Researcher: What is the target, and where does the binder sit?

Modeller: It is a cyclophilin TM1367-like domain-containing protein from Thermofilum. The site spans strands and loops, mixing hydrophobic and charged side chains. Every structure and outcome here is computed, with nothing measured in a lab.

Researcher: The target sequence is: MPRKIEITIEKFGKQLAVLELKEAQIPLSFSNLSQLTRLVTVVKKAGPLLLINIQLPMSPEGSIASGYKTGEVLTVPSSKSLAIVTQDKDSLPLEVYKAGTVKDGLENLLKLEDGSIVTLKARIIAEEEQTV

The starting 66-residue minibinder is: MSEDELNQAIAEEALLLLTLEMPDASDEEKEAEFRKLMRRAARYRREGRPEEFLEELRRARRRAAQ

Predicted structure:
Amino acid sequence: MPRKIEITIEKFGKQLAVLELKEAQIPLSFSNLSQLTRLVTVVKKAGPLLLINIQLPMSPEGSIASGYKTGEVLTVPSSKSLAIVTQDKDSLPLEVYKAGTVKDGLENLLKLEDGSIVTLKARIIAEEEQTV
Amino acid sequence: MSEDELNQAIAEEALLLLTLEMPDASDEEKEAEFRKLMRRAARYRREGRPEEFLEELRRARRRAAQ
Repeated sequence: MPRKIEITIEKFGKQLAVLELKEAQIPLSFSNLSQLTRLVTVVKKAGPLLLINIQLPMSPEGSIASGYKTGEVLTVPSSKSLAIVTQDKDSLPLEVYKAGTVKDGLENLLKLEDGSIVTLKARIIAEEEQTV
Repeated sequence: MSEDELNQAIAEEALLLLTLEMPDASDEEKEAEFRKLMRRAARYRREGRPEEFLEELRRARRRAAQ
């Protein structure tokens, strides 16, 4: 019964995108990521990745990933960041872990400049089948 | 309040203030002003007065919201 974290990315009050991270993909990091409610942070471009510093510790996950598609969301524990894949790649020079996807607004994220200031607003999506 | 929580509160107030005071400015102009405010916040922290800066931002934001 995995949960999800939905992260809305805003720039000066305007919604740019929505990310969806799945507990099933990041079971070891999910509890720390669930602490994310609202965060002002910076975006950095790093080759095929858009890095978003989230200032939370994350754990290495147990899976070995191969191939990264544009629109996937990764965790990057070494830098306390999420990364959005902006260009398809077979491998990355960083220790990264697949966490989810850009649910909406990828085109807006692709237009962001290095050093952009954004606000993250996160919420947990609970199991609907068990609650009213 | 932890240092990280205080830094986030300062950043959040600064963004709100700039959105209210500079409604016609480009995002790039607002980002430049945000960085100036964060450099000023760093000076207050080195002087041991970060809560004072947060209060200054909140006062300014309340005035701008009238």

Each mutant builds on, and is compared with, the best design so far. Binder Ala11, in helix 1, rests against target Val40. What does Ala11→Met do to predicted binding?

Modeller: Nothing. Methionine also meets Val40, apparently adding little, while binder Glu31 loses its packing against target Ile117. Alanine stays.

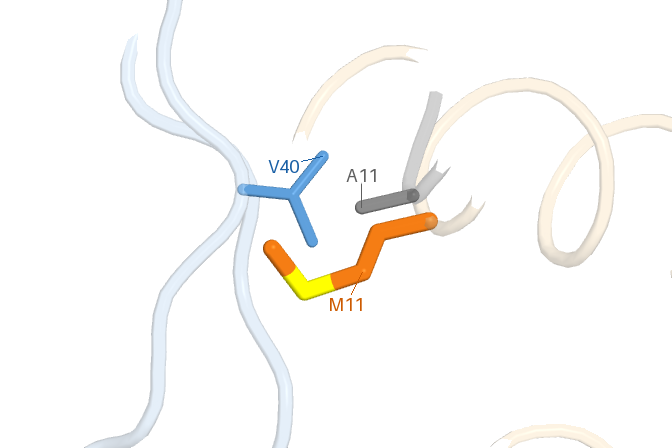
Ala11→Met beside target Val40, with the old side chain gray, the new one orange and target residues blue. These views use one predicted model apiece and draw its polar contacts as dashes; the text counts only contacts that most of the models share.

Researcher: Binder Glu12 grazes target Arg38 and Val40, and Lys30, in binder helix 2, lies against target Phe12. Is Glu12→Lys/Lys30→Arg worth it?

Modeller: Probably not; binding is predicted to fall. No reliable pose emerges, though the new lysine may repel Arg38.

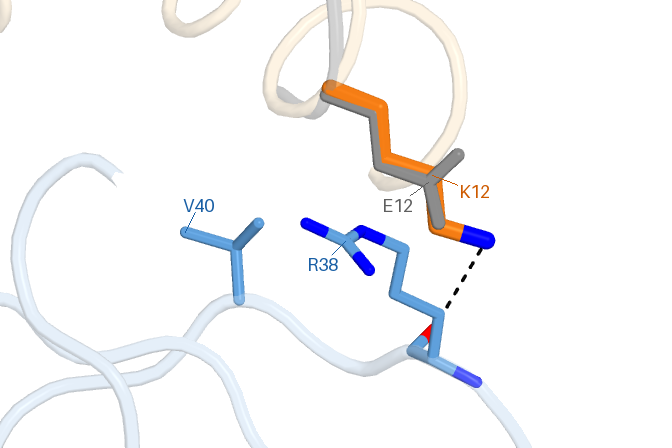
Glu12→Lys beside target Arg38 and Val40.

Researcher: Binder Glu28 sits near target Glu113. Binder Glu31 forms a salt bridge with target Lys11, touches target Phe12 and Ile117, and hydrogen-bonds to the latter's backbone. Is Glu28→Ser/Glu31→Asp less sticky?

Modeller: No, it is predicted to be stickier, and both mutations carry forward. Aspartate keeps those contacts except Phe12, serine only brushes Glu113, and binder Phe34 gains target Val40. Relieved charge repulsion or a closer fit could explain it.

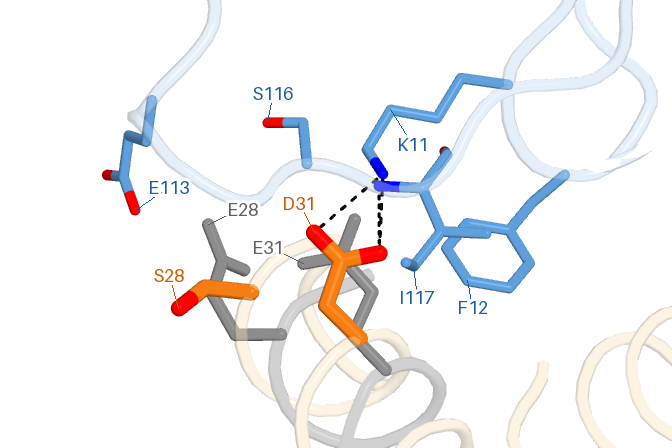
Glu28→Ser/Glu31→Asp with target Lys11, Phe12, Glu113 and Ile117.

Researcher: Binder Gln8 contacts target Leu39 and hydrogen-bonds to target Val40's backbone, while binder Phe34 covers target Val40 and Ile117. A verdict on the prediction on Gln8→Val/Phe34→Met?

Modeller: Decline, a large one. The binder cannot be placed confidently. Valine's side chain cannot hydrogen-bond and methionine lacks a ring, so either may contribute.

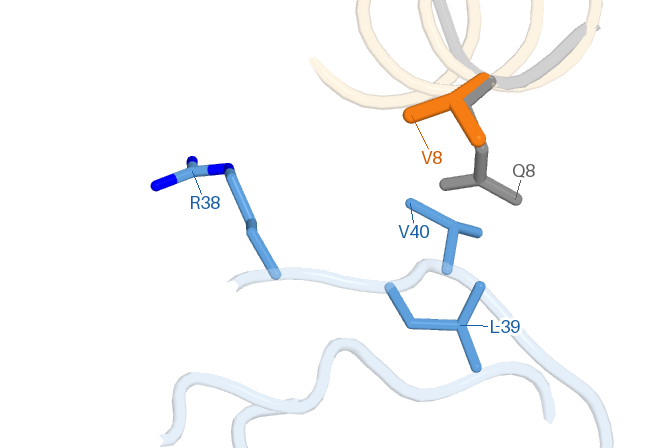
Gln8→Val, laid onto the earlier design's pose, near target Arg38, Leu39 and Val40.

Researcher: Binder Asp4, early in helix 1, has no steady target contact. Is Asp4→Phe worthwhile?

Modeller: Probably, yes. A large gain in binding is predicted, and it is kept. The ring settles against target Leu39, likely burying hydrophobic surface that suits aspartate poorly.

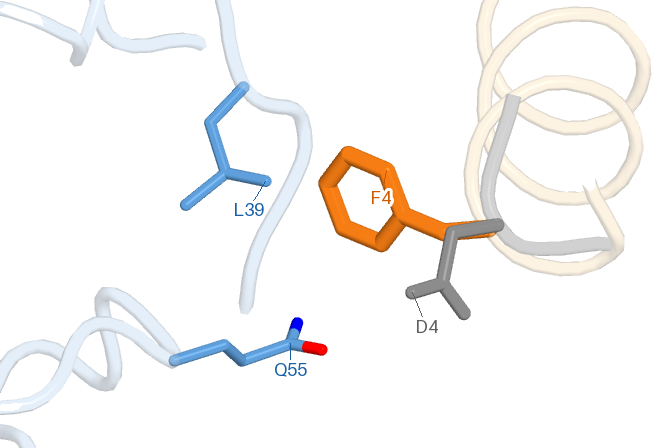
Asp4→Phe with target Leu39 and Gln55.

Researcher: Binder Thr19, in helix 1, just brushes target Phe12. Does Thr19→Phe loosen the binder's hold?

Modeller: Yes, predicted binding is far weaker. The ring still hardly reaches Phe12, so the contacts don't explain the loss.

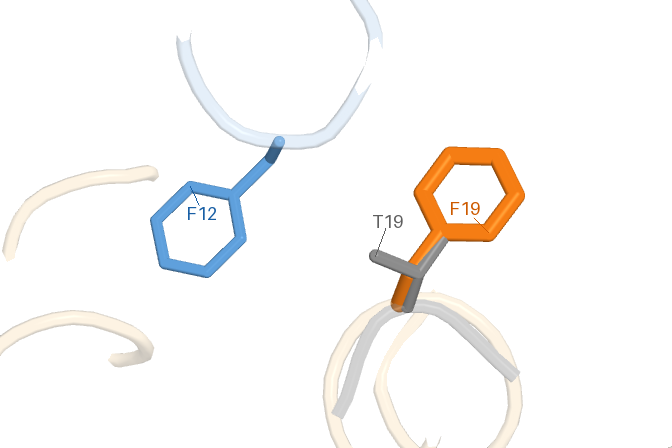
Thr19→Phe beside target Phe12.

Researcher: Binder Leu15 and Lys30 both touch target Phe12, and the leucine also meets target Val40. The predicted effect of Leu15→Val/Lys30→Arg?

Modeller: Improvement, so both carry forward. Their contacts persist, and binder Leu18 joins Phe12 as binder Asp27 leaves it. Binder Glu12 loses a salt bridge with target Arg38. Packing around Phe12 may be snugger, but neither mutation can take sole credit.

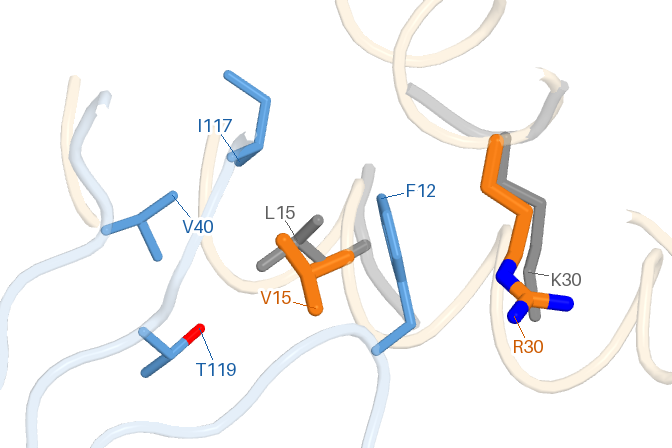
Leu15→Val/Lys30→Arg with target Phe12, Val40 and Ile117.

Researcher: Binder Asp31 holds target Lys11 and Ile117, and binder Phe34 spans target Val40 and Ile117. Is Asp31→Arg/Phe34→Ile worth making?

Modeller: Probably not; binding is predicted to fall sharply. The pose is uncertain, but a positive arginine facing Lys11 and the missing ring are both plausible causes.

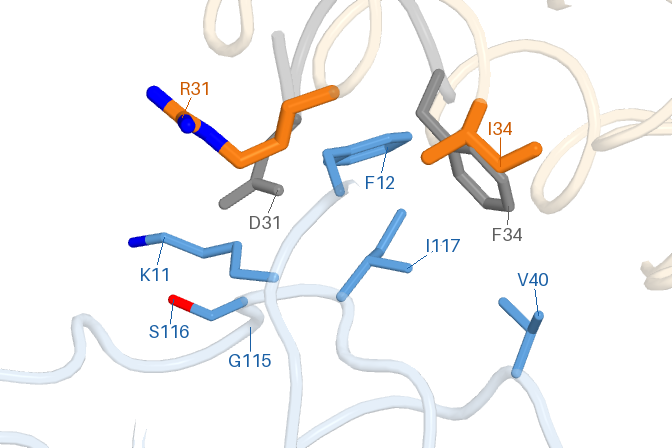
Asp31→Arg/Phe34→Ile with target Lys11, Val40 and Ile117.

Researcher: Binder Arg30 leans on target Phe12, a helical turn from Phe34 and its two contacts. Is Arg30→Val/Phe34→Ile less sticky?

Modeller: Yes, much less, as modelled. Valine retains Phe12, but isoleucine keeps only target Ile117. Binder Asp31 loses its hydrogen bond to that residue's backbone, although binder Arg35 gains packing there. Isoleucine may be too short to reach target Val40 as well.

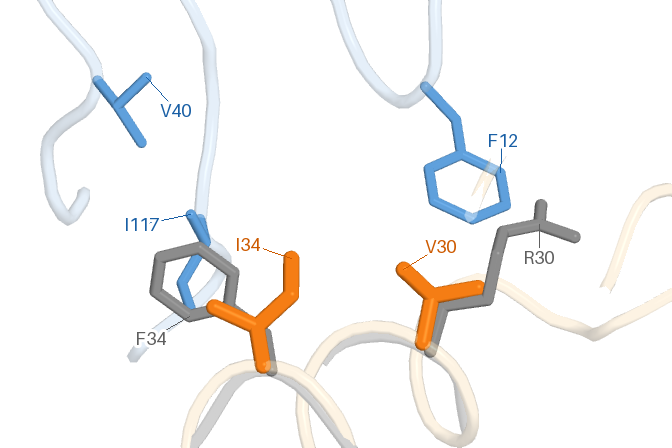
Arg30→Val/Phe34→Ile with target Phe12, Val40 and Ile117.

Researcher: Gln8→Ile replaces the glutamine that meets target Leu39 and target Val40's backbone. Your prediction?

Modeller: Decline, and a steep one. Isoleucine only skims target Arg38 and Leu39, and binder Phe4 loses Leu39, though binder Glu12 regains its salt bridge. The lost hydrogen bond probably positions this end of helix 1.

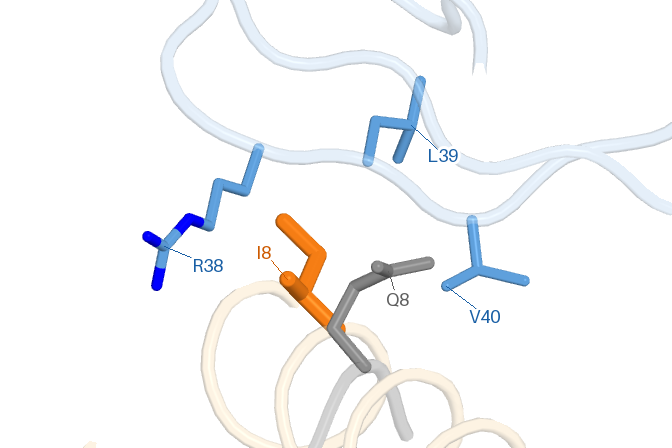
Gln8→Ile near target Arg38, Leu39 and Val40.

Researcher: Binder Glu12 rests on target Arg38, and binder Asp27 on target Lys11. Would Glu12→Gln/Asp27→Leu pay off?

Modeller: Probably not; far weaker binding is expected. Both contacts remain, with glutamine adding target Val40 and leucine adding target Phe12. Losing negative charge near the target's positive residues may outweigh that packing.

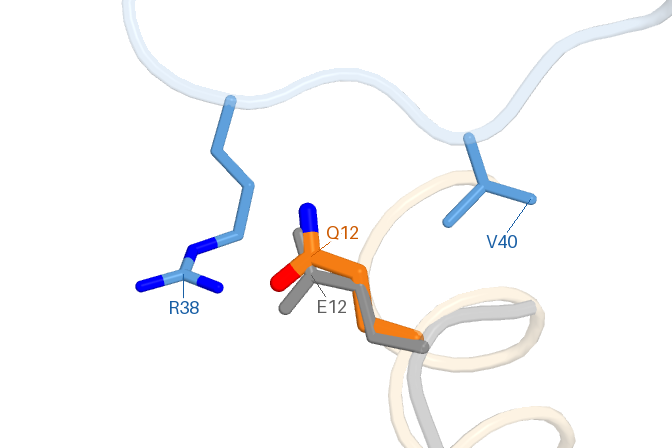
Glu12→Gln beside target Arg38 and Val40.

Researcher: Binder Ala11 touches target Val40, and binder Thr19 now sits against target Phe12. Does Ala11→Trp/Thr19→Ile reduce stickiness?

Modeller: No, it is predicted to be about equally sticky, and is not kept. Both contacts survive and tryptophan adds target Thr41. That may be offset by binder Glu12, Asp31 and Phe34 losing their packing against target Arg38, Ile117 and Val40, respectively.

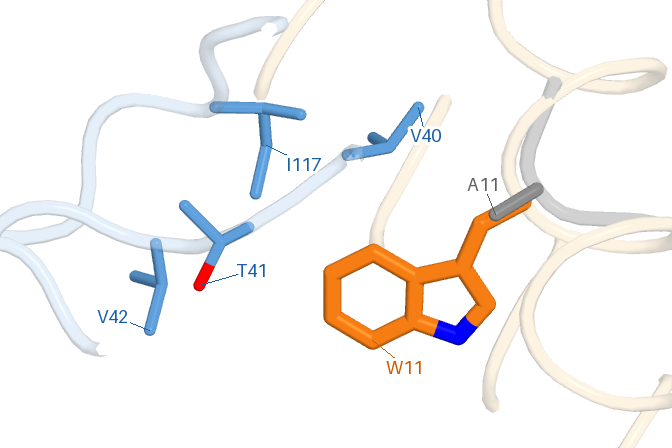
Ala11→Trp with target Val40, Thr41, Val42 and Ile117.

Researcher: Gln8→Phe puts a ring where glutamine engages target Leu39 and Val40. What is predicted?

Modeller: Decline, by a wide margin. The ring touches Leu39 but makes no hydrogen bond, and binder Phe4 again loses Leu39. Binder Glu12 trades packing for a salt bridge with target Arg38. Hydrophobic bulk seems a poor substitute for glutamine's amide.

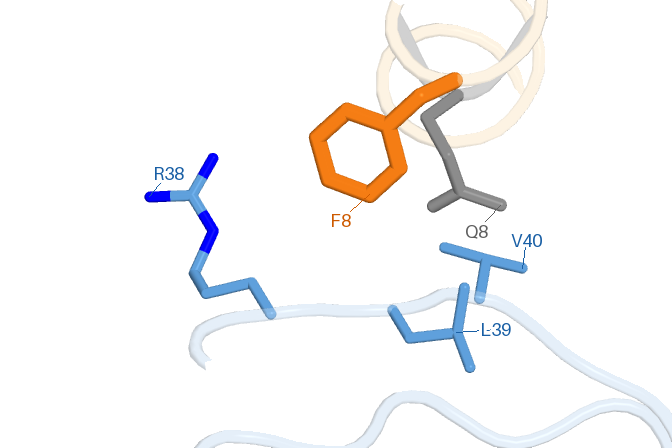
Gln8→Phe near target Arg38, Leu39 and Val40.

Researcher: Gln8→Phe/Arg30→Leu replaces that same glutamine and the arginine lying on target Phe12. Worth it?

Modeller: Probably not; predicted binding drops heavily, with no dependable pose. Gln8→Phe is damaging alone, so leucine's share is unclear.

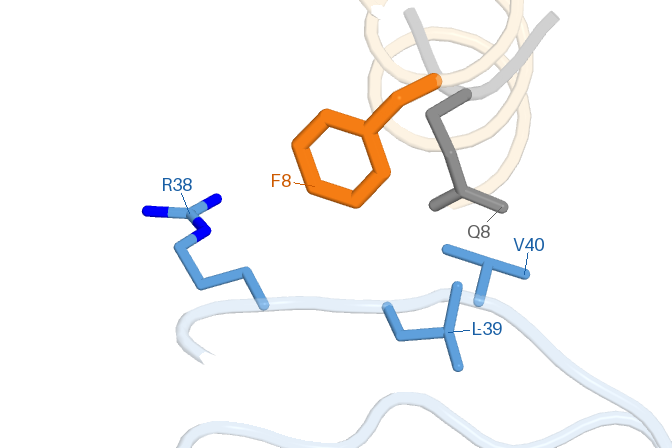
Gln8→Phe in the double mutant, with target Arg38, Leu39 and Val40.

Researcher: Binder Asp31 pairs with target Lys11 and bonds to target Ile117's backbone, while binder Arg35 bonds to target Gly115's backbone. Does Asp31→Trp/Arg35→Ser weaken the grip?

Modeller: Yes, greatly, according to the prediction. The binder's placement is unresolved. Tryptophan cannot form the salt bridge, and serine is probably too short to reach Gly115.

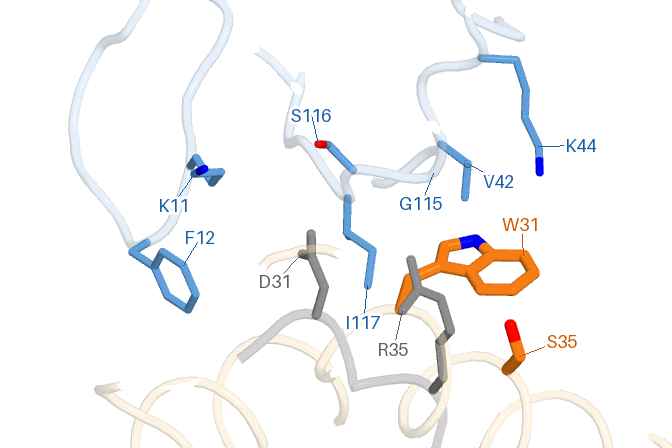
Asp31→Trp/Arg35→Ser with target Lys11, Gly115 and Ile117.

Researcher: Binder Glu12 lies against target Arg38. A verdict on the predicted effect of Glu12→Gln alone?

Modeller: None, so glutamate stays. Glutamine touches target Arg38 and Val40, and binder Phe4 gains target Gln55. This charge looks dispensable, which points to Asp27→Leu, alone or in combination, as the earlier pair's problem.

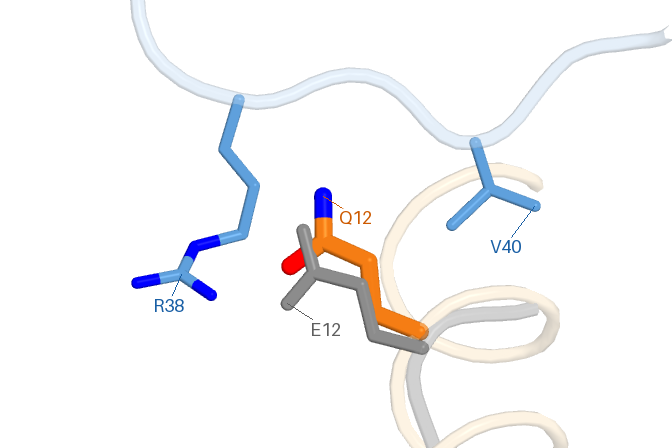
Glu12→Gln alone, beside target Arg38 and Val40.

Researcher: Binder Val15 contacts target Phe12 and Val40, and binder Phe34 contacts target Val40 and Ile117. Is Val15→Ala/Phe34→Leu a good trade?

Modeller: Probably not; a large loss of binding is predicted. There is no trustworthy pose, but two smaller side chains may leave the hydrophobic patch poorly covered.

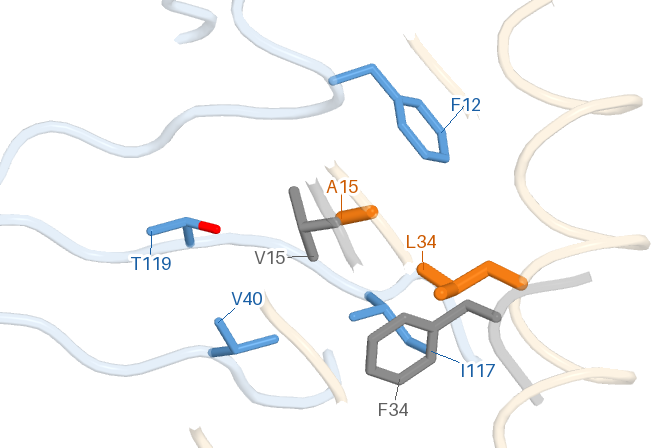
Val15→Ala/Phe34→Leu with target Phe12, Val40 and Ile117.

Researcher: Binder Gln8 and Phe34 both engage target Val40, one by its backbone and one by packing. Is Gln8→Thr/Phe34→Ile less sticky?

Modeller: Yes, far less in the prediction, and no clear pose emerges. Threonine is polar but may fall short of the backbone, and the lost ring could also matter.

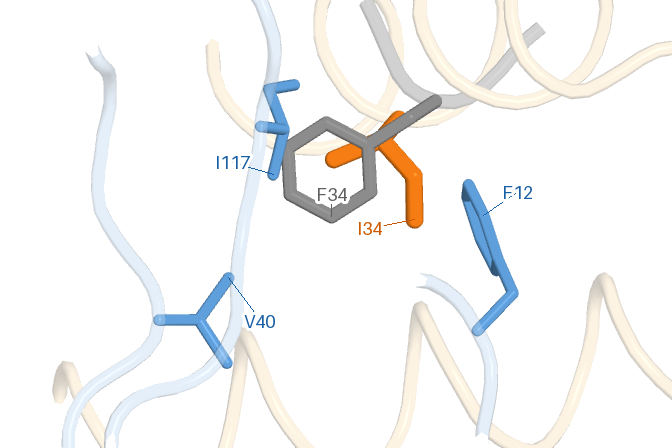
Phe34→Ile with target Phe12, Val40 and Ile117.

Researcher: Which design ranks best overall?

Modeller: The one carrying Asp4→Phe/Leu15→Val/Glu28→Ser/Lys30→Arg/Glu31→Asp. Its interface is confidently modelled, and its predicted binding is far better than the start's.

Its sequence is: MSEFELNQAIAEEAVLLLTLEMPDASDSERDAEFRKLMRRAARYRREGRPEEFLEELRRARRRAAQ

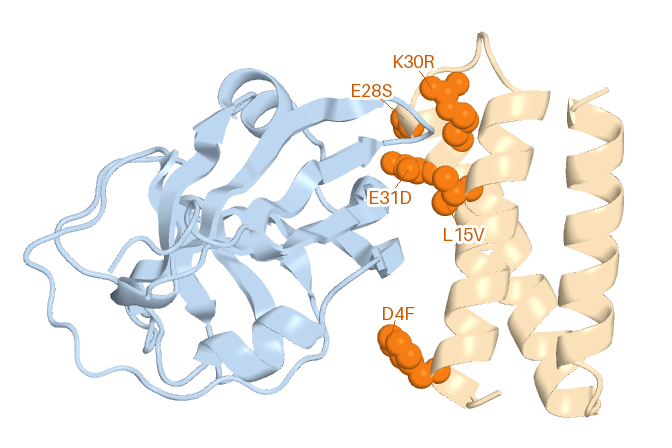
The final complex, with the target pale blue, the binder pale orange and side chains that differ from the start as orange spheres.

Researcher: What does this target want from a binder?

Modeller: The predictions favor hydrophobic cover from both helices: binder Phe4 on target Leu39, binder Val15 on target Phe12 and Val40, and binder Phe34 across target Val40 and Ile117. Binder Leu18, Thr19 and Arg30 also surround target Phe12.

They also favor polar anchors. Binder Gln8, Asp31 and Arg35 hydrogen-bond to the target backbone at Val40, Ile117 and Gly115, respectively. Binder Asp27 and Asp31 put negative charge by target Lys11, while neutral binder Ser28 sits by target Glu113.

On the binder, they disfavor hydrophobic replacements for Gln8 and phenylalanine at position 19, and extra bulk at position 11 shows no benefit. Replacing Asp27, Asp31 or Phe34 also looks costly, though that evidence comes only from paired mutations.